# Exploring nanobody changes against a DUF2442 domain-containing protein

The target is a DUF2442 domain-containing protein.

Target sequence: MLEAVPSQNVPYGADQTLFVVIDRRDKGKEIRVERYDLDTTISELVAGCFNDPIKVISFNTLEHWMKDISIDVAGEIRARCDIDGIRLPDYLSDFVESHS

Starting nanobody, numbered sequentially along the chain: QLQLVESGGGLVQAGGSMRLSCAASGTFSVLIWGWHRQAPGKQRELVARISGDRTKYDDSVKGRFTISRDNTKNTVYLQMNSLKVEDTAVYYCAAAVRDPSNPYRIKLYWGQGTQVTVSS

Structure prediction before any mutation:
């Protein structure tokens, strides 16, 4: 379970959500790739910017909770590919299958 | 079962504007809306899509077309400005919807299409 880290520059009254991709790299090392925008996270997944994504976790840094959103992200990836008329990128096959 | 009803097509002069609408029947939650078009003799191609607040446009329509949604009406819109003869096509609404009986399953629905004709 990942621990939330508060941001110093959170605007007053704003919800702050962090998105973390757990990406398995060469030699089996799992690294955390943090983003502040879900669309950026999903676009990078589809564009091949990760090696072997295992899960995506959403953190709310104001309310101090986390949620594994991998199923929702996998669903959106499939939906984008279907709408765009493209095949699912091969490297995402395991991620999408694991979270269906 | 989800049904998509398109409206707003027709004949317009080049340089004009037109707004397409597509309403989904029922209370289904649409993950992604899309507008596609198919010109005579060409393949159906994506024009624009929207998921939440995130949009994507084909390069040929950027700055001229705007996709938007109204969640309370379960409706997607395509505002088309500065229309060109090349925009003449049948326009199709698409919706990717989470299957209510199996939330891990995404189903894609298409409208019947609406003709947009841009005359010079």
């Amino acid at each position: 379970m990942l621990e939330a880290v508060p941001s110093q520059n959170v605007p007053y009254g704003a919800d702050q959500t962090l998105f973390v991709v757990i990406d398995r790299r060469d030699k089996g090392k799992e690294i955390r790739v943090e983003r502040y925008d879900l669309d950026t996270t999903i676009s990078e997944l589809v564009a091949g910017c990760f090696n072997d994504p295992i899960k995506v976790i959403s953190f709310n840094t104001l309310e101090h909770w986390m949620k594994d959103i991998s199923i929702d992200v996998a669903g959106e990836i499939r939906a984008r590919c279907d709408i765009d008329g493209i095949r699912l990128p091969d490297y995402l096959s395991d991620f999408v299958e694991s979270h269906s | 079962q989800l049904q998509l009803v398109e409206s707003g097509g027709g004949l317009v002069q080049a340089g004009g504007s037109m707004r397409l609408s597509c309403a989904a029947s029922g209370t289904f939650s649409v993950l992604i809306w899309g507008w596609h078009r198919q010109a005579p003799g060409k393949q159906r191609e994506l024009v624009a899509r929207i998921s939440g607040d995130r949009t994507k446009y084909d390069d040929s329509v950027k700055g001229r077309f705007t996709i938007s949604r109204d969640n309370t009406k379960n409706t997607v819109y395509l505002q088309m400005n500065s229309l060109k003869v090349e925009d003449t096509a049948v326009y199709y609404c698409a919706a990717a919807v989470r299957d209510p009986s199996n939330p891990y399953r995404i189903k894609l629905y298409w409208g019947q299409g609406t003709q947009v004709t841009v005359s010079s």

However plausible they seem, the structures and binding effects described here are computed predictions, not measurements.

## The three CDR loops

Is R49Y/R54K/Y104P predicted to make a better, worse or equivalent binder?

Result: A worse one. CDR2 trades two arginines for a tyrosine and a lysine, while CDR3 swaps an aromatic ring for a backbone-restricting proline. Neither this design nor the start can be placed reliably on the target, so contacts cannot explain the decline. The start remains the parent sequence, on which the next changes are made.

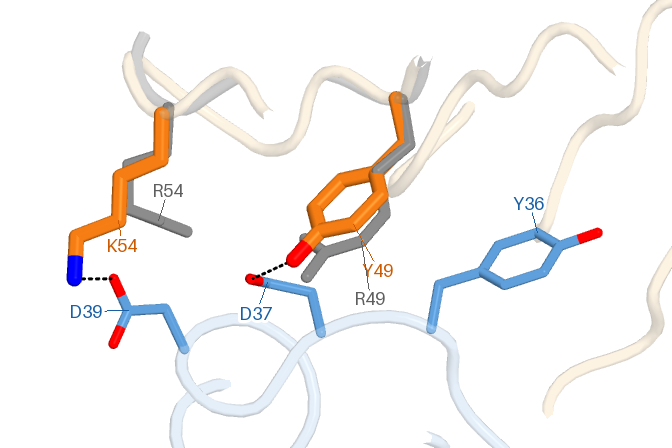
R49Y and R54K near target Y36, D37 and D39, with the old binder overlaid on the new pose (old side chains gray, new ones orange, target residues blue). Each close-up shows one of several predicted models, with close polar atoms joined by dashes; the description keeps to bonds found in a majority of the models.

If G52E/K56Y/P100S were the only difference from the parent sequence, would binding remain the same?

Result: No, it is predicted to decrease. CDR2 becomes more negative and loses a flexible glycine, and CDR3 loses a rigid proline. The binding position is still uncertain, and the changes are dropped.

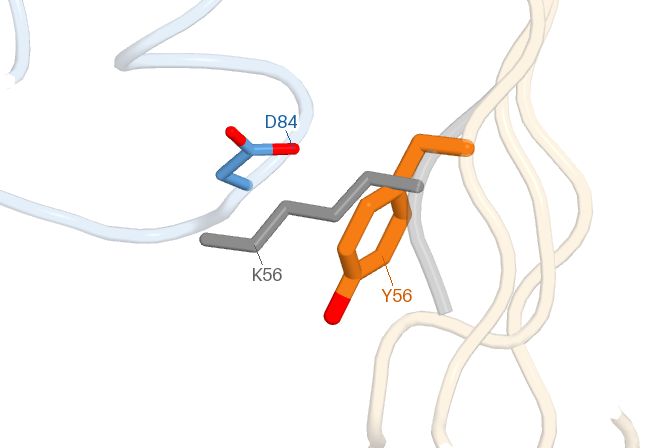
K56Y shown with target D84.

How does S29D/I32L/K56Y affect the thermodynamic favorability of binding?

Result: It goes down in the prediction. CDR1 gains an acid and a differently branched hydrophobic residue, and CDR2 again loses K56. Both designs with K56Y fare worse, but neither isolates it or gives a dependable structure.

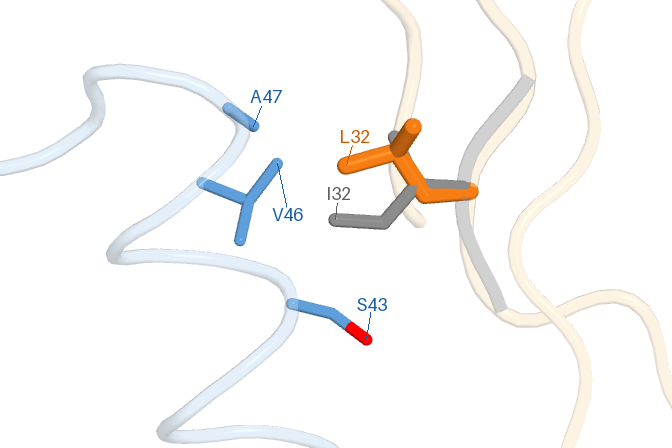
I32L near target S43, V46 and A47, with the old binder overlaid on the new pose.

Does the nanobody bind the target better with I32Y/R49I/I106Q?

Result: No, it is expected to bind worse. The changes put a large ring in CDR1, remove a positive charge from CDR2 and make a hydrophobic CDR3 position polar. No trustworthy interface emerges to show which matters.

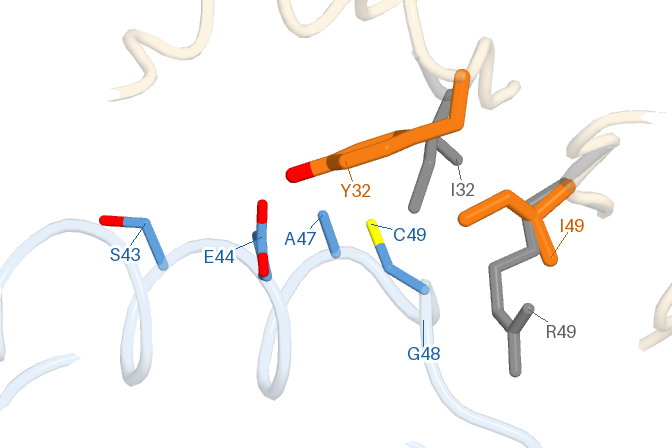
I32Y and R49I near target S43, E44, A47 and C49, with the old binder overlaid on the new pose.

Would Y104M/I106N/L108H be preferred over the parent sequence for engaging the target?

Result: No, the parent sequence is predicted to bind better. All three changes lie in CDR3, replacing a ring with flexible methionine and two aliphatic side chains with polar ones. Losing hydrophobic surface may hurt, though the geometry is too uncertain to tell.

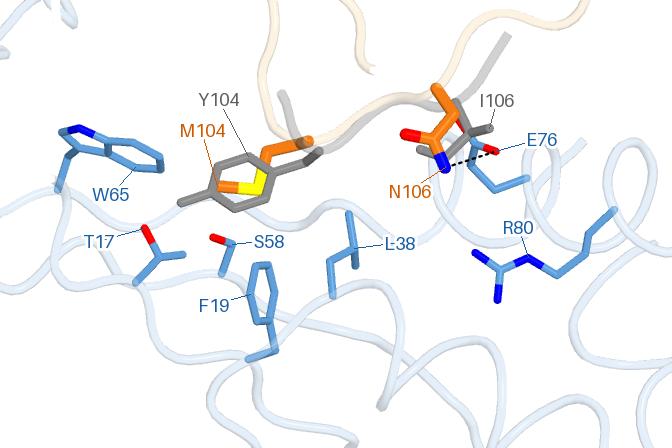
Y104M and I106N near target F19, L38, W65 and R80, with the old binder overlaid on the new pose.

Does S51R/A96G/I106R give a better, worse or equivalent binder?

Result: A worse binder, as modeled. CDR2 and CDR3 each gain an arginine, and glycine allows more movement at the base of CDR3. Although the target is rich in acidic residues, this more positive design finds no convincing site. The start is still the parent sequence.

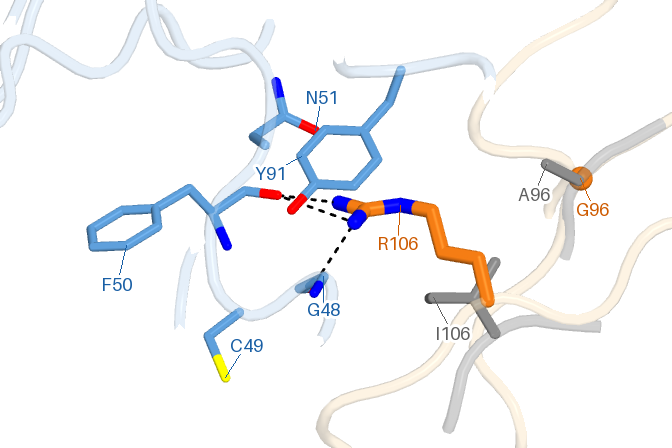
I106R and A96G near target C49, F50, N51 and Y91, with the old binder overlaid on the new pose.

With S51H/Y104W as the only difference, would binding stay the same?

Result: No, predicted binding increases greatly, and this becomes the parent sequence. The nanobody now has a well-defined position. In CDR2, H51 rests against target I42 and R80 and hydrogen bonds to R80, plausibly because histidine reaches farther than serine. In CDR3, W104 only grazes target I71 and D72. H51 has the clearer contacts, but the gain belongs to the pair.

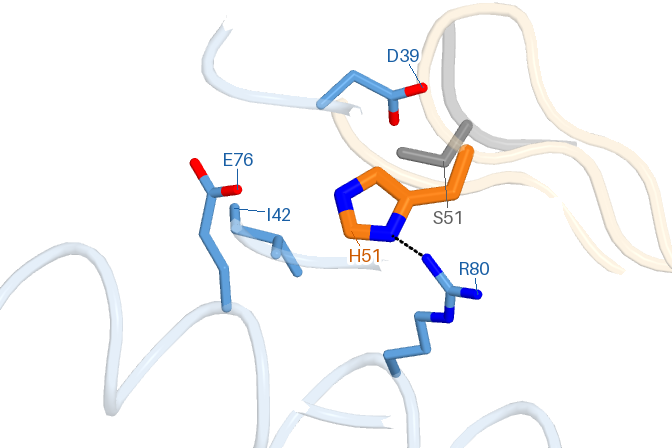
S51H near target D39, I42, E76 and R80, with the old binder overlaid on the new pose.

## Along the target helix from I71 to D84

What does H51E/R105N/I106H do to the favorability of binding?

Result: It is predicted to go up, and all three changes carry forward. Binder E51 replaces histidine's hydrogen bond with a salt bridge to target R80, despite lying near negatively charged target E76. Binder R105 has no consistent partner, whereas N105 hydrogen bonds to target R78, which a neutral amide may suit better than another arginine.

Binder I106 lies against target G75, E76 and A79, while H106 covers R78, A79 and D82 and hydrogen bonds to D82. Elsewhere, binder W104 gains a hydrogen bond to target D72, and binder R49 and A96 settle against target D84 and I83, respectively. These gains apparently outweigh binder R54 losing its hydrogen bonds to target T40 and S43, and binder L31 leaving target E76.

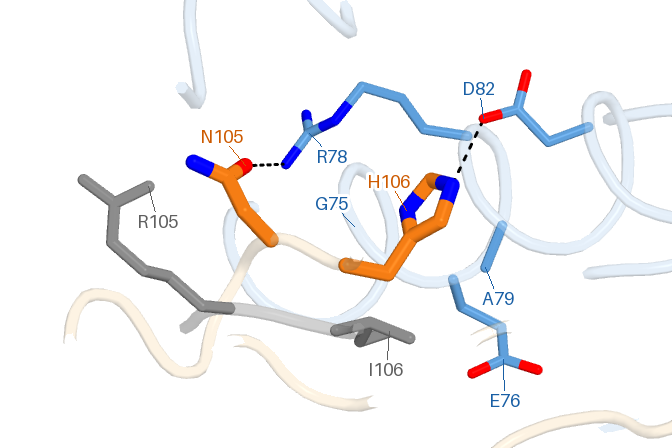
I106H and R105N with target G75, E76, R78, A79 and D82.

Does I32V/E51D/W104I make the nanobody bind better?

Result: No, predicted binding is worse. Each side chain shrinks. Binder V32 keeps isoleucine's contacts with target A79 and I83 but no longer reaches R80, while binder D51 preserves the salt bridge to R80. Binder I104 touches target I71 and S100 and keeps a backbone hydrogen bond with R78, but loses tryptophan's hold on D72. Binder L108 also parts from target D82. Thinner coverage of the helix is a plausible cause.

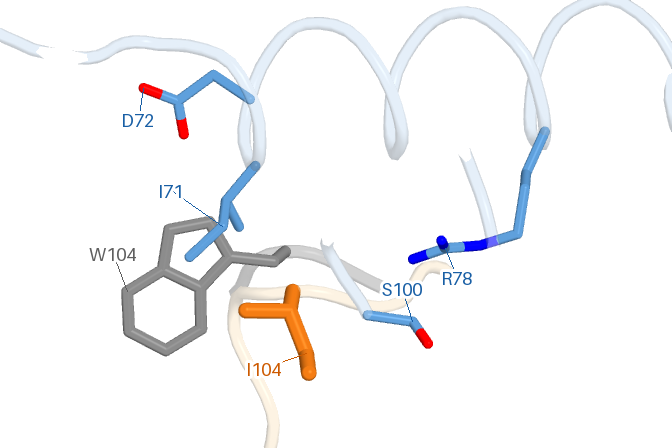
W104I with target I71, D72, R78 and S100.

Would R54H/A94L/A96I be favored over the parent sequence?

Result: No, the parent sequence is expected to bind far better. There, binder R54 forms a salt bridge with target D39, A96 sits against target I83, and A94 brushes it. The new design lands differently, with H54 on target R25 and N51, and I96 on target E44 and C49. Losing the charge, crowding I83 with bulkier residues, or both may disfavor the earlier arrangement.

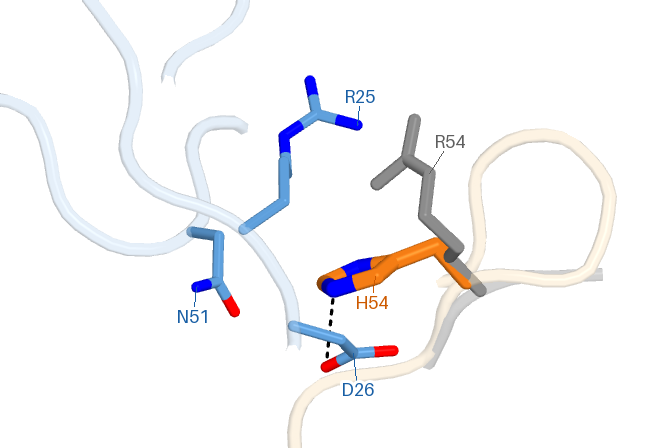
R54H near target R25, D26 and N51, with the old binder overlaid on the new pose.

Is R54K/L108T a better, worse or equivalent binder?

Result: Far worse, by prediction. Binder K54 still touches target D39 but lacks arginine's salt bridge, so keeping the charge does not preserve the interaction here. Binder L108 fits against target D82 and I83, which the smaller, more polar threonine hardly reaches. Binder W104 also loses its hydrogen bond to target D72, and H106 its packing against target D82. Either change could be responsible.

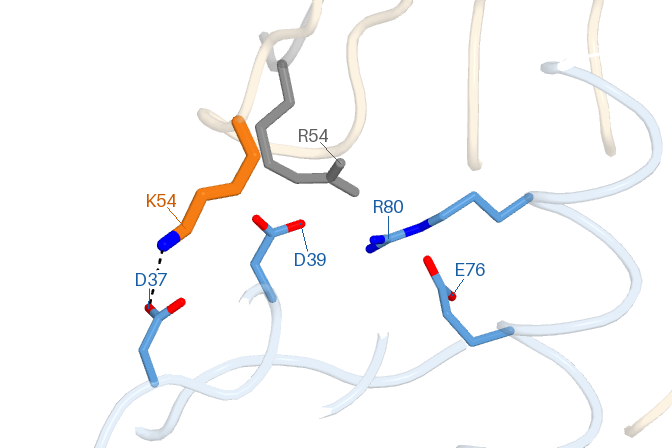
R54K with target D37, D39, E76 and R80.

If only W104Y/H106I separated a design from the parent sequence, would binding be unchanged?

Result: No, computed binding falls sharply. Binder Y104 retains the contact with target I71 and the backbone hydrogen bond with R78, but lets go of D72. Binder I106 touches target G75 and A79, giving up histidine's contacts with R78 and D82. Its side chain cannot hydrogen bond, which may suit this charged stretch poorly. A new salt bridge from binder R54 to target E76 does not compensate.

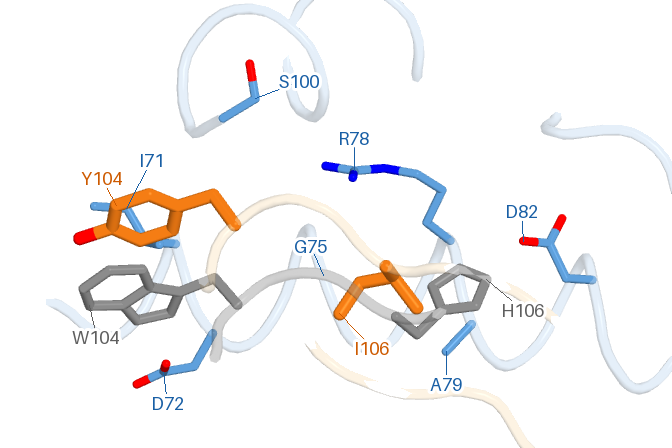
W104Y and H106I with target I71, D72, G75, R78, A79 and D82.

## The two ends of the helix

How is the thermodynamic favorability of binding affected by R49E/W104Y/K107N?

Result: It rises in the model, making this the parent sequence. Binder R49 has a salt bridge with target D84 but sits near positive target R80. E49 keeps the contact with target I83 and removes that repulsion, yet loses the bridge and puts an acid near D84. Binder R54 now also leans on target R80.

Binder Y104 covers target I71 and D72 without tryptophan's hydrogen bond to D72, and neither lysine nor asparagine at binder position 107 has a steady partner. The contacts do not clearly explain the gain. Tyrosine's acceptability here suggests, without proving, that H106I is the costlier change in the previous design.

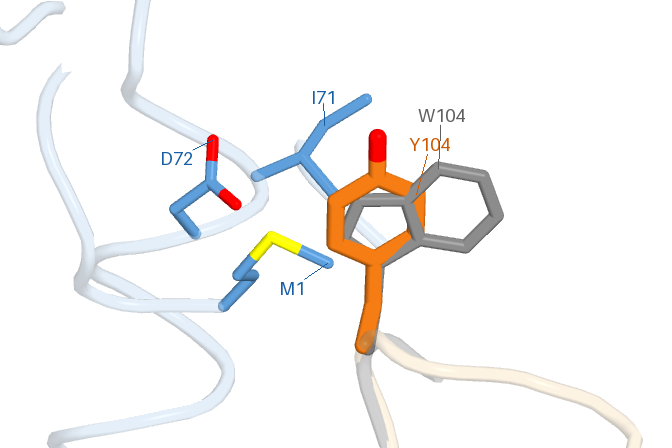
W104Y with target M1, I71 and D72.

Does the nanobody engage the target better with E49R/R54K/A96S?

Result: No, it is predicted to bind worse. Binder R49 regains both its salt bridge with target D84 and its proximity to R80. Binder K54 holds target D39 but not R80, and polar S96 only skims target A79 and I83, where alanine sits snugly against I83. Binder H106 also loses its contacts with target R78 and D82. The restored bridge seems too little to offset these losses.

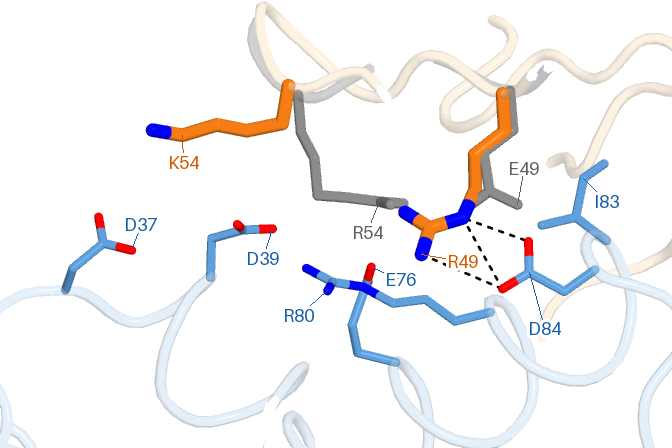
E49R and R54K with target D39, E76, R80, I83 and D84.

## CDR3 and its neighboring contacts

Would N105D/H106V be preferred over the parent sequence?

Result: No, the parent sequence has far better predicted binding. Its N105 and H106 hydrogen bond to target R78 and D82, respectively. Aspartate might in principle pair with R78, but it brings negative charge toward an acid-rich helix, and valine cannot replace histidine's polar ring. The design has no reliable placement, so these explanations remain inferences.

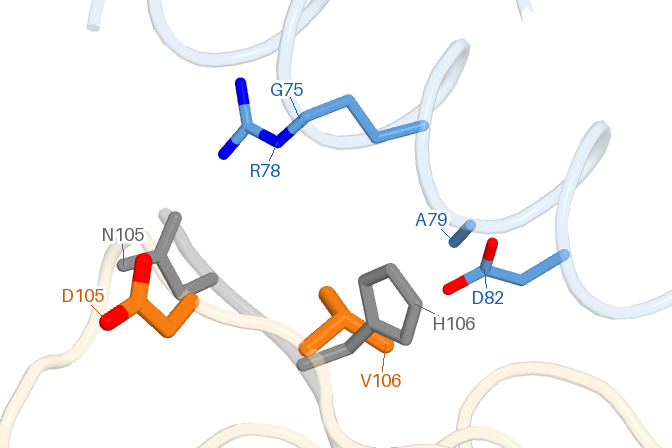
H106V and N105D near target G75, R78, A79 and D82, with the variant overlaid on the earlier design's pose.

Is the binder better, worse or equivalent with R54D/A95I/Y104N?

Result: It is predicted to be far worse. R54D reverses a charge beside target D39, A95I adds bulk where alanine just brushes target I83, and Y104N removes the ring covering target I71 and D72. Any of these could disrupt the interface, and the new complex is too uncertain to distinguish among them.

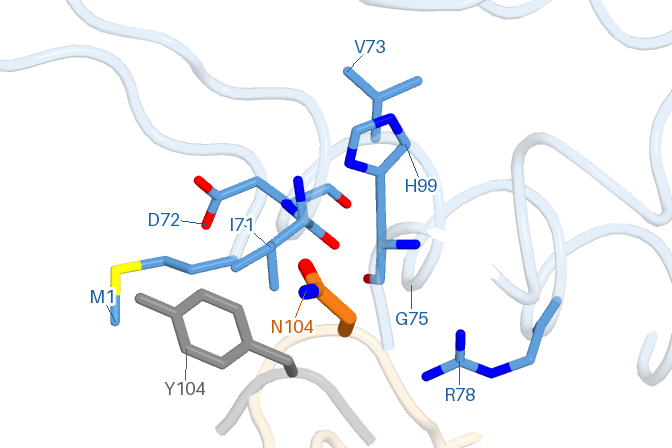
Y104N near target I71, D72, G75 and R78, with the variant overlaid on the earlier design's pose.

Would binding hold steady if A94I/Y104N/L108F were the only difference?

Result: No, a large decrease is expected. Binder position 104 again loses its ring, while A94 and L108, both beside target I83, grow larger. Crowding around I83 and lost packing at target I71 and D72 are both plausible, but no dependable structure is available to check. Y104N appears in two steep declines, each time with other changes.

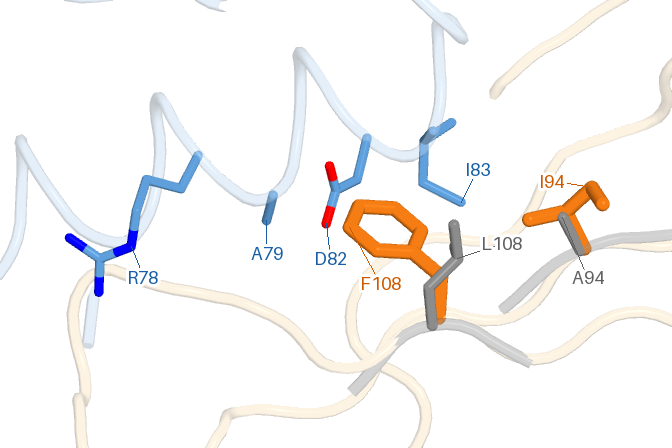
L108F and A94I near target R78, A79, D82 and I83, with the variant overlaid on the earlier design's pose.

How does the favorability of binding respond to E49L/Y104S?

Result: It is computed to go down, so the parent sequence stays. Binder L49 lies against target I83 and D84 without glutamate's charge conflict. Small S104, however, touches only target S100, losing tyrosine's contacts with I71 and D72 and the backbone hydrogen bond with R78. Binder P103, L31 and A94 pick up target I71, E76 and I83, respectively, while binder A96 leaves I83. This rearrangement may fail to replace the ring, though neither change is tested alone.

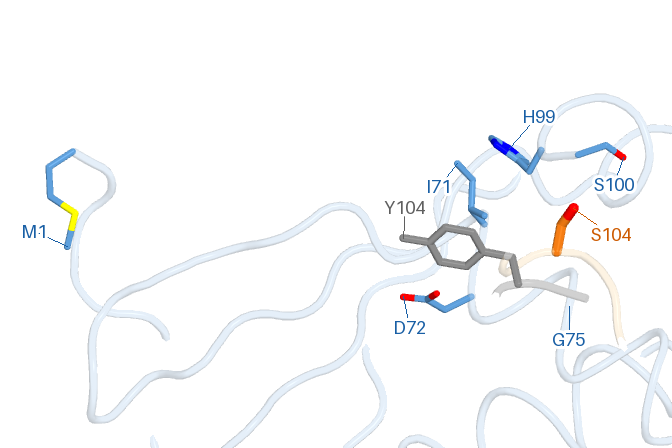
Y104S with target M1, I71, D72, G75, H99 and S100.

## The whole interface

The best design overall comes from R49E/W104Y/K107N and is predicted to bind far better than the start, with a confidently modeled interface. Its net changes are R49E/S51E/R105N/I106H/K107N, since position 104 returns to tyrosine.

Final sequence: QLQLVESGGGLVQAGGSMRLSCAASGTFSVLIWGWHRQAPGKQRELVAEIEGDRTKYDDSVKGRFTISRDNTKNTVYLQMNSLKVEDTAVYYCAAAVRDPSNPYNHNLYWGQGTQVTVSS

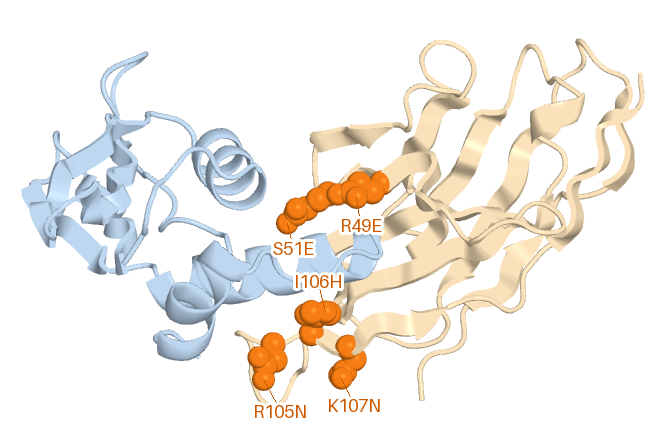
The final complex, with the target pale blue, the binder pale orange and side chains that differ from the start as orange spheres.

What does this target want from a binder?

The predictions favor broad coverage of the target helix from I71 to D84. In CDR3, that means an aromatic residue at 104 against target I71 and D72, asparagine at 105 bonding to target R78, and histidine at 106 bonding to target D82. Around target I83, they favor closely fitted hydrophobic side chains from binder I32, A96 and L108. The framework contributes too, with H36 hydrogen bonding to the backbone of target I83 and L46 resting on target D84.

In CDR2, the favored pairings are binder E51 with target R80, binder R54 with target D39, and binder K56 with target D84. Binder position 49 is less clear, since the best design forgoes a salt bridge there.

The predictions disfavor designs that replace binder R54 or H106, remove the ring at 104, enlarge the alanines at 94 to 96, or resize L108. Because every design combines changes, these are trends across designs rather than isolated effects.